# A nanobody against an Echinicola DUF2147 protein

The binder covers a patch of strands, loops and a short helical stretch on a DUF2147 domain-containing protein from Echinicola. Proline, leucine, valine and glycine give this surface a nonpolar middle, with glutamate, arginine and lysine around it.

Target sequence: MTKVKLLLFSINMFFIWPIMAQDGEEILGEWVTSDGTAKLEIEKEKDSFFARVVWLANPNENGAPKLDHQNADRSLRQRPILGLKIIKSLQYKDGKWVDGELYDPESGETYSCQLKLDDKGVLEVRGYLGMPVFGRSVFWNRAK

Starting nanobody: EVQLVESGGGLVQAGGSLRLSCVASGITVERSTLAWYRQPPGNERDWVATIFRKYILYADSVKGRFTVSRDNAKNTLYLQMNSLEPEDTATYYCWDDDDQIWGQGTLVTVSS

The predicted pose of the binder on its target:
Amino acid sequence: MTKVKLLLFSINMFFIWPIMAQDGEEILGEWVTSDGTAKLEIEKEKDSFFARVVWLANPNENGAPKLDHQNADRSLRQRPILGLKIIKSLQYKDGKWVDGELYDPESGETYSCQLKLDDKGVLEVRGYLGMPVFGRSVFWNRAK
Amino acid sequence: EVQLVESGGGLVQAGGSLRLSCVASGITVERSTLAWYRQPPGNERDWVATIFRKYILYADSVKGRFTVSRDNAKNTLYLQMNSLEPEDTATYYCWDDDDQIWGQGTLVTVSS
């Protein structure tokens, strides 16, 4: 006679579905190093994140722009540090940004890189060779 | 996929002017860190200028004589070179620092 059908799945599809979840975009924007000497802008390109030097407290050295003198590639040693993409290839995974590369103009070395955002909004930038546990961290604060 | 194509090089007398162009594809010049380099005959490439957002940085040897600009609608970077000297003779390259891509270069010869 009468069949009671309970097709409720059409209503359940839109309430708390994680389609609104950010793909790690909470770190986008400007950050300042804890010593106040640099500002970095974190941007997203397709599915990866990168950080670029957008401000230096001391942008000049001996009257000229501060240059990337330690770079292993001699042809790049004269490039200014301002504007460099120093972190790249970060992937957001399970609340962290992983598998990145960090270039340090001070040493000319490239490290593996992970970022983590703590509950106070401080960004931990961890550089390492091999395993992350053997790395070192610096901390960035969101720029006001 | 990123390509940079320079043009505008040639022979010019000392004291003269040239404008170089770098047409980009695969990137947006407005949002990129871009530079001009030059390679004098028999020498290494030397940095000339960098443009990044509102910042334009010049090597001391070209300050006051060279001007970088861009046309975002044409996705093109320019180098205006005035008061050219024989020491400015070089192949000029456009460089995309973000992707680490060189253009093919354009030769500038400044005769005395």
């Amino acid at each position: 006679m009468t069949k009671v059908k309970l097709l409720l799945f059409s209503i359940n599809m839109f309430f708390i579905w994680p389609i609104m979840a950010q793909d790690g975009e909470e770190i986008l924007g400007e950050w300042v190093t804890s010593d106040g000497t640099a500002k970095l802008e974190i941007e997203k390109e397709k599915d990866s994140f990168f950080a670029r030097v957008v401000w230096l407290a001391n942008p000049n050295e001996n009257g000229a722009p501060k240059l990337d003198h330690q770079n292993a590639d001699r042809s790049l040693r004269q490039r200014p540090i301002l504007g460099l993409k120093i972190i790249k290839s970060l992937q957001y995974k399970d609340g962290k940004w992983v598998d990145g590369e960090l270039y340090d103009p001070e040493s000319g070395e490239t490290y593996s890189c992970q970022l983590k955002l703590d509950d106070k909004g401080v960004l931990e930038v961890r550089g390492y060779l091999g395993m992350p546990v053997f790395g070192r961290s610096v901390f960035w604060n969101r720029a006001k | 996929e990123v390509q940079l194509v320079e043009s505008g090089g040639g022979l010019v007398q000392a004291g003269g002017s040239l404008r170089l162009s770098c047409v980009a594809s695969g990137i947006t010049v407005e949002r990129s860190t871009l530079a001009w380099y030059r390679q004098p005959p028999g020498n290494e490439r030397d940095w000339v200028a960098t443009i990044f957002r509102k910042y334009i940085l010049y090597a001391d040897s070209v300050k006051g004589r060279f001007t970088v600009s861009r046309d975002n609608a044409k996705n093109t970077l320019y180098l205006q070179m005035n008061s050219l000297e024989p020491e400015d003779t070089a192949t000029y390259y456009c460089w995309d620092d973000d992707d680490q891509i060189w253009g093919q270069g354009t030769l500038v010869t400044v005769s005395s």

Numbering runs sequentially along each chain rather than by an antibody scheme. All structures are modeled, and every binding outcome is a prediction drawn from them, not a measurement. Each round alters the current lead, initially the starting nanobody.

## Round 1: L57Y+D98E

With L57Y+D98E, predicted binding is greatly reduced. In the current lead, CDR2 residue L57 rests against target P65, P80 and L82, while CDR3 residue D98 forms a salt bridge with target R52 and touches target K85. Both replacements are larger and may fit poorly, but the variant cannot be placed reliably, and neither change can be singled out.

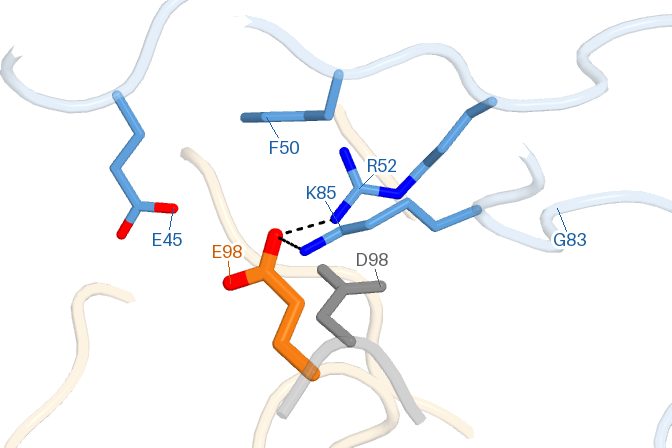
D98E, with the old side chain gray, the new one orange, and target residues including R52 and K85 blue. Throughout, dashed lines are the polar contacts of just the one model drawn; only those that persist from model to model count as bonds in the text.

## Round 2: F52V+D98Y

F52V+D98Y is predicted to impair binding severely. Binder F52, in CDR2, normally lies against target R52, V54 and G83. Valine removes its ring, and tyrosine at 98 removes the charge that pairs with target R52. Either loss could matter, though the model offers no dependable arrangement to inspect.

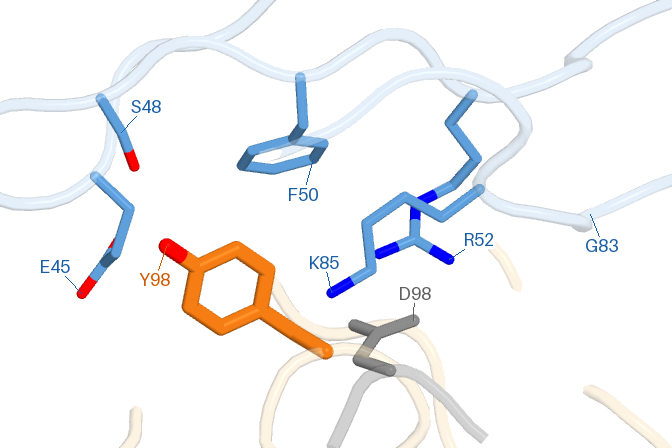
D98Y beside target E45, F50, R52 and K85.

## Round 3: T33V

T33V is predicted to destabilize the complex. This CDR1 threonine hydrogen-bonds to target R52 and the backbone of target G83. Valine has a similar shape and stays against both residues, but lacks the hydroxyl, so the lost hydrogen bonds are the likely cost here.

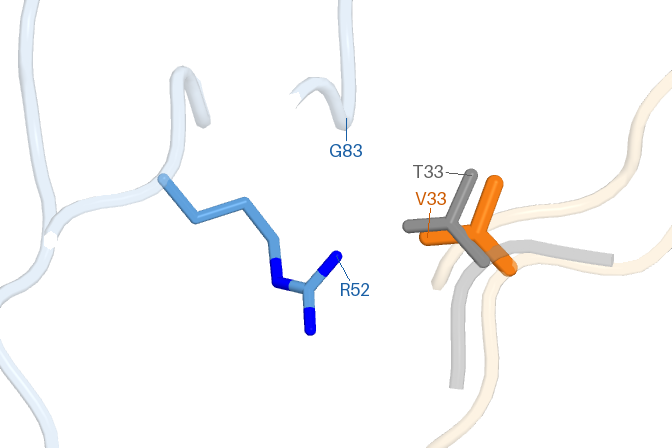
T33V with target R52 and G83.

## Round 4: T33S

Predicted binding is reduced by T33S. Serine retains a hydroxyl, yet only grazes target R52 and G83, without threonine's hydrogen bonds. Threonine's methyl group may both fill space and hold the hydroxyl in position.

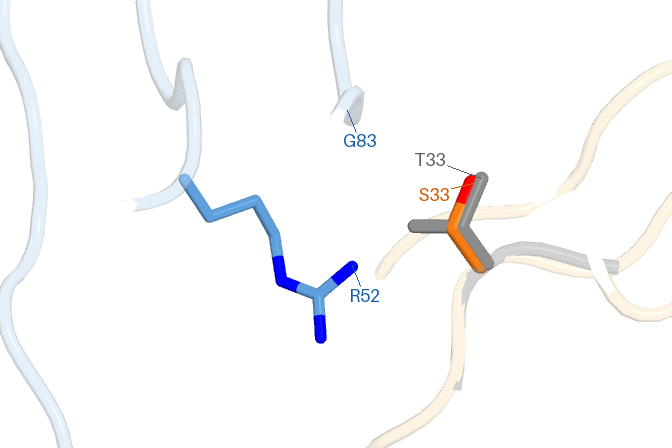
T33S next to target R52 and G83.

## Round 5: T33S+Y58F

Together, T33S+Y58F are predicted to impair binding. Serine again hardly reaches target R52 and G83, and phenylalanine at CDR2 position 58 loses tyrosine's faint contact with target P65. Since T33S is unfavorable alone, it may account for the result.

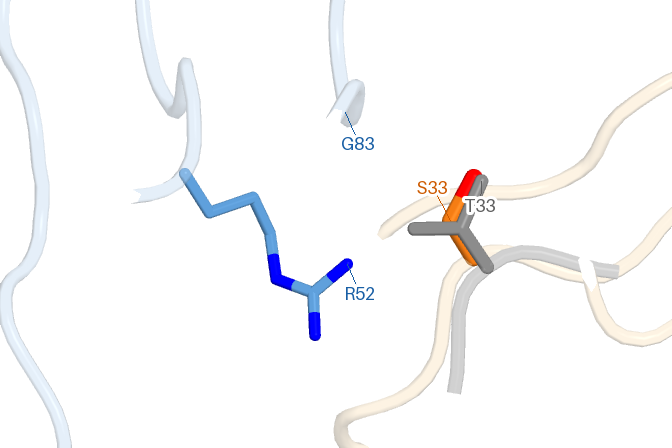
The T33S change, shown with target R52 and G83.

## Round 6: T50W

T50W reduces predicted binding. The CDR2 threonine sits against target P80; tryptophan keeps that contact and extends to target R79, while binder R31 gains a salt bridge with target E43. These added contacts do not explain the decline, though the bulky ring may be hard to accommodate.

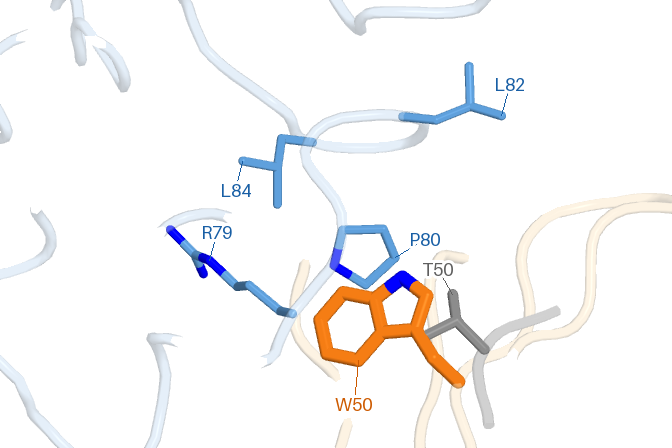
T50W among target R79, P80, L82 and L84.

## Round 7: I56L

Predicted binding is improved by I56L, and this variant becomes the current lead. Neither isoleucine nor leucine at this CDR2 position makes lasting contact with the target, so direct contacts give no explanation. Moving the side chain's branch point might help the loop settle.

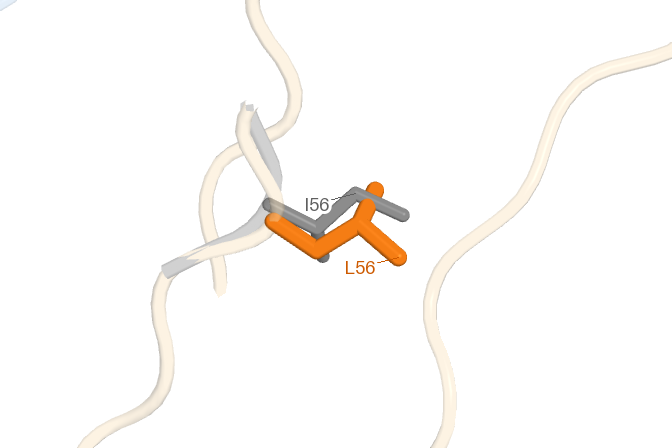
I56L, with no target residue near enough to draw.

## Round 8: F52R+L57I

F52R+L57I is predicted to destabilize the complex greatly. No reliable binding geometry emerges. Arginine would put a positive charge where binder F52 meets the positive target R52, and isoleucine would reshape the contact with target P65 and P80. Repulsion is plausible, but the changes are not separated.

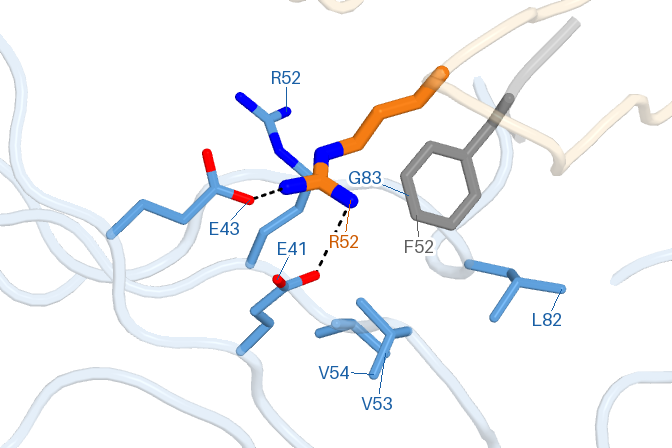
F52R near target R52, V54 and G83.

## Round 9: Q100L

Q100L is predicted to improve binding and joins I56L in the current lead. The CDR3 glutamine brushes target R79 and K88, whereas leucine brushes target L76 and R79. A nonpolar side chain may suit target L76 better, although such light contacts are thin evidence.

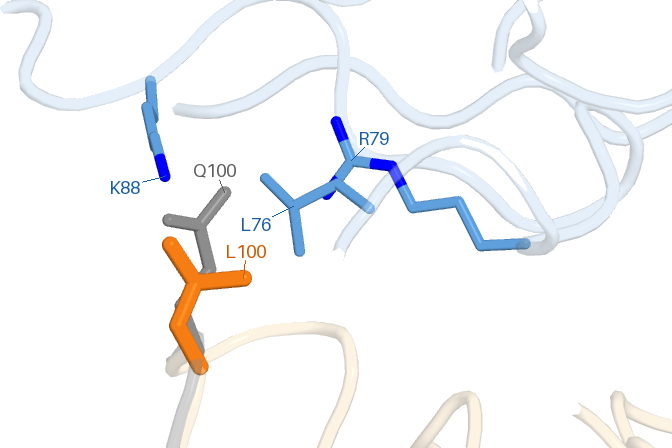
Q100L with target L76, R79 and K88.

## Round 10: F52R+L100T

Under F52R+L100T, predicted binding is sharply reduced. The pair removes the ring lying on target R52, V54 and G83 and the leucine near target L76, and the model cannot position the binder with confidence. F52R is shared with round 8, which makes it a suspect without isolating it.

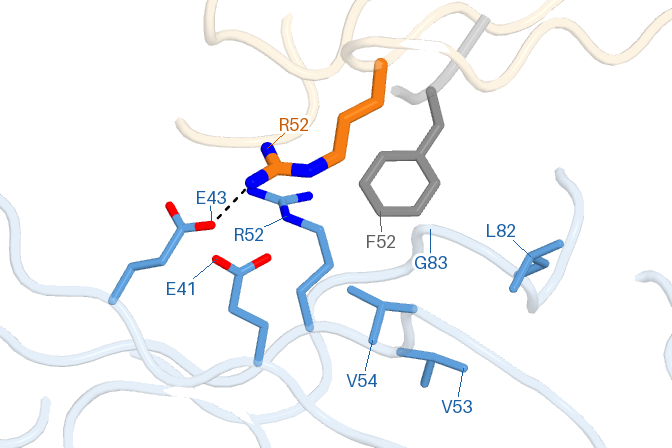
F52R amid target E41, E43, R52, V54 and G83.

## Round 11: L57E

L57E is predicted to impair binding heavily. Glutamate still meets target P65 and P80, but proline rings offer its charge no partner, so shielding it from water is probably costly. The binder's framework also loosens: D46 and the W47 backbone lose hydrogen bonds to target Q78, and W47 leaves target L67.

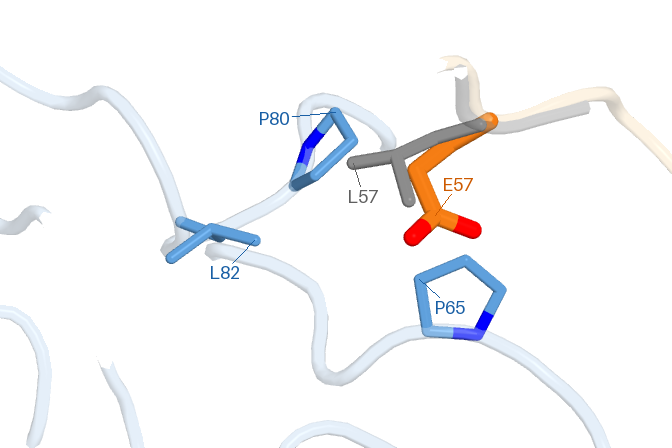
L57E beside target P65, P80 and L82.

## Round 12: D98Q

Predicted binding is greatly reduced with D98Q. The neutral glutamine hydrogen-bonds to target E45, giving up the salt bridge with target R52 and the contact with target K85. Binder D97 pairs with target R52 instead, and binder T33 loses its hold on target G83. A charge supplied from the neighboring position appears to be a poor substitute.

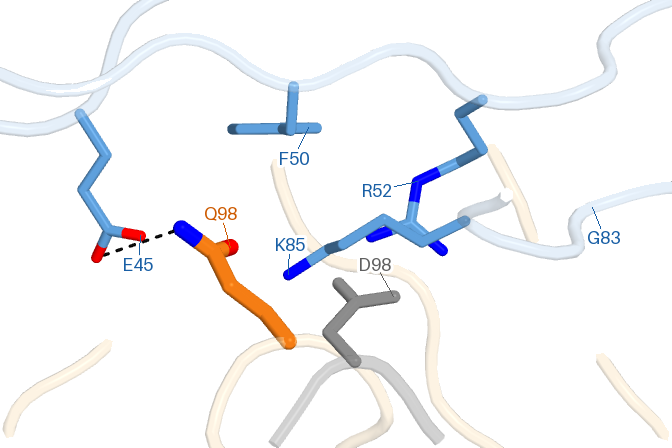
D98Q with target E45, R52, G83 and K85.

## Round 13: F52Y+L57F

F52Y+L57F is predicted to destabilize the complex strongly. The binder shifts on the surface. Its Y52 keeps only target R52, while its F57 leaves target P65 and P80 for target V54, L82 and G83, partly taking the old phenylalanine's place. Binder E44 also loses its salt bridge with target R74. The enlarged pair seems not to fit the original arrangement.

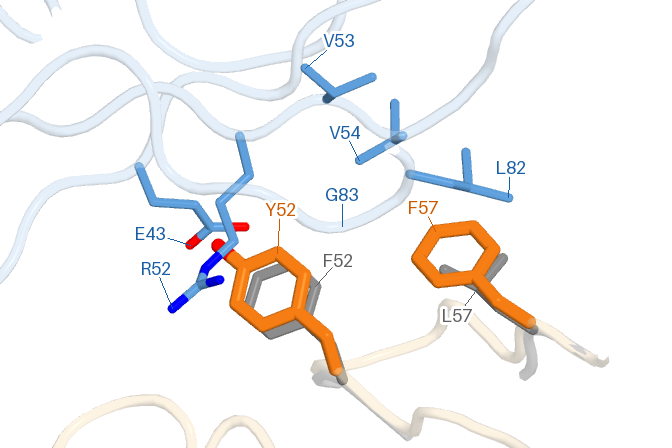
F52Y+L57F, with the old binder laid onto the new pose, near target R52, V54, L82 and G83.

## Round 14: D98E+L100G

D98E+L100G brings a large reduction in predicted binding. The new contacts are too uncertain to read. Glutamate keeps the charge facing target R52 but lengthens its reach, while glycine removes the side chain near target L76 and may loosen CDR3. With round 1, this hints that length matters at 98, though both rounds include another change.

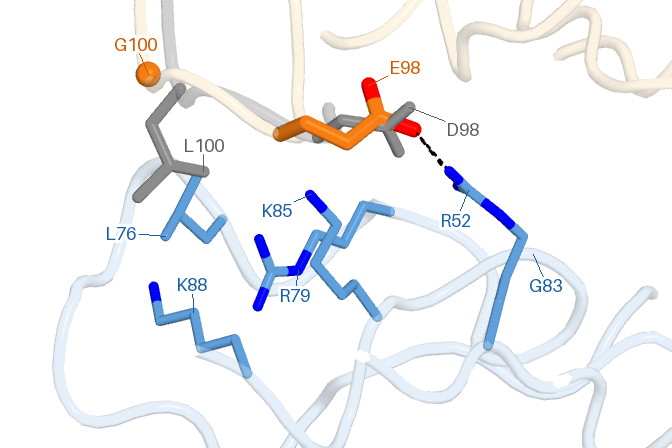
D98E+L100G with target R52, L76, R79 and K85.

## Round 15: L56K

L56K leaves predicted binding essentially unchanged, so the current lead keeps leucine. Neither side chain steadily engages the target, which probably explains why a charge is tolerated here, unlike the glutamate at neighboring binder position 57.

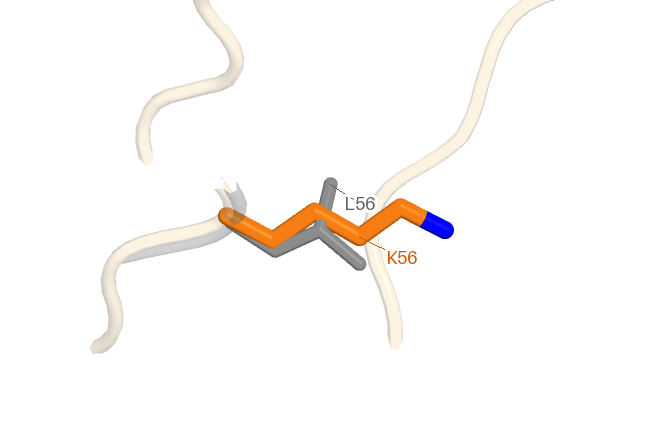
L56K, with no target residue within drawing distance.

## Round 16: T33V+D97Q

T33V+D97Q is predicted to stabilize the complex, and both changes enter the current lead. Binder V33 again trades hydrogen bonds for packing against target R52 and G83. In CDR3, D97 starts out salt-bridged to target R79 but by now only skims target R79 and L84. Glutamine lies against that arginine, and binder W95 gains contact with it too, although binder D46 loses its hydrogen bond to target Q78.

Because T33V alone is unfavorable in round 3, closer packing around target R79 is a plausible source of the gain. That round uses an earlier lead, however, so the credit belongs to the pair.

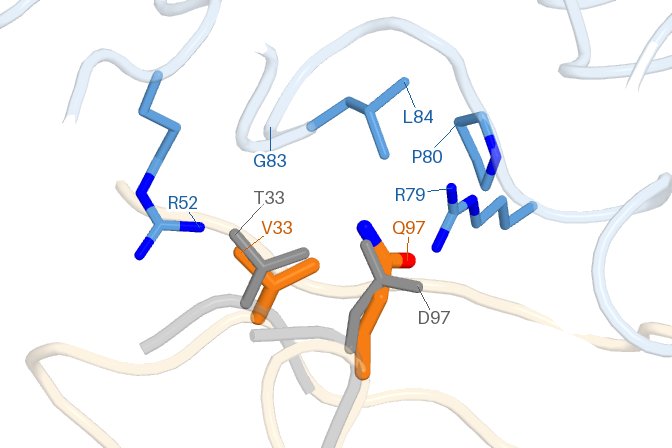
T33V+D97Q with target R52, R79, G83 and L84.

## Round 17: F52S

Predicted binding is drastically reduced by F52S. Serine keeps none of the ring's contacts with target R52, V54 and G83, and binder V33, R53 and Y55 lose contacts in the same area. New salt bridges from binder K54 to target E30 and E41 do not compensate. This single change suggests that the ring anchors the surrounding interface.

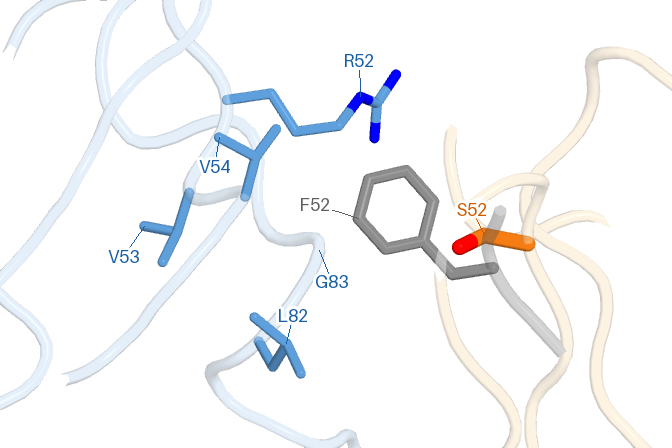
F52S near target R52, V54 and G83.

## Round 18: T50H

T50H is predicted to impair binding greatly. Histidine touches target P80 as threonine does, but binder W47 loses contact with target L67. That modest difference hardly explains so large a drop; as with tryptophan, a ring at 50 may crowd the site.

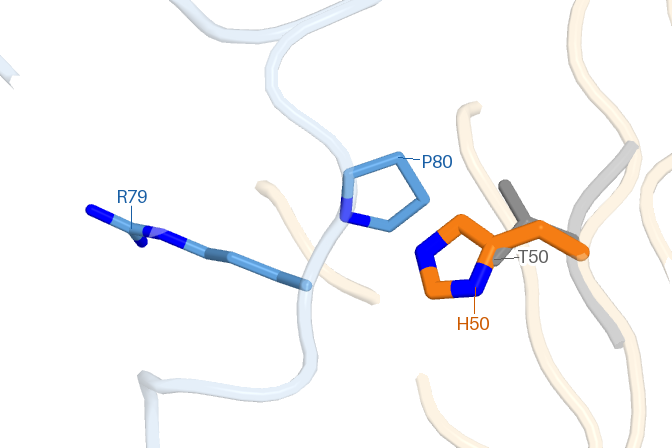
T50H beside target R79 and P80.

## The final design

The best design is the round 16 lead, T33V+I56L+D97Q+Q100L. Its predicted binding is greatly improved over the start, and its interface is modeled with confidence.

Final sequence: EVQLVESGGGLVQAGGSLRLSCVASGITVERSVLAWYRQPPGNERDWVATIFRKYLLYADSVKGRFTVSRDNAKNTLYLQMNSLEPEDTATYYCWDQDDLIWGQGTLVTVSS

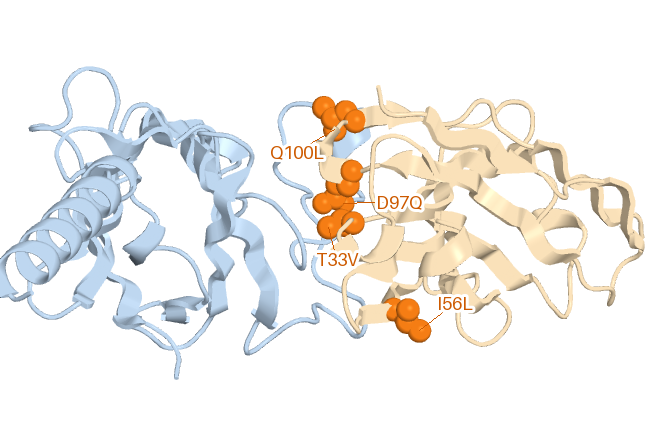
The whole final complex, with the target pale blue, the binder pale orange, and side chains that differ from the start as orange spheres.

## What this target wants from a binder

The predictions favor a close-fitting CDR2: phenylalanine at 52 against target R52, V54 and G83, leucine at 57 against target P65, P80 and L82, and a compact threonine at 50 on target P80. In CDR3 they favor a short, negative aspartate at 98 opposite target R52.

Around these positions, the final model has binder W47 on target L67, Q78 and P80, and binder W95 on target L76 and R79. Salt bridges join binder E44 to target R74 and binder R53 to target E30 and E41. These binder residues are never varied, so their importance is untested.

Predicted gains come from leucine at 56, leucine at 100, and glutamine at 97 together with valine at 33; without that pairing, threonine fares better at 33 than valine or serine. The predictions argue against shrinking 52, putting a negative charge at 57, neutralizing 98 or placing a ring at 50, even when new contacts appear elsewhere.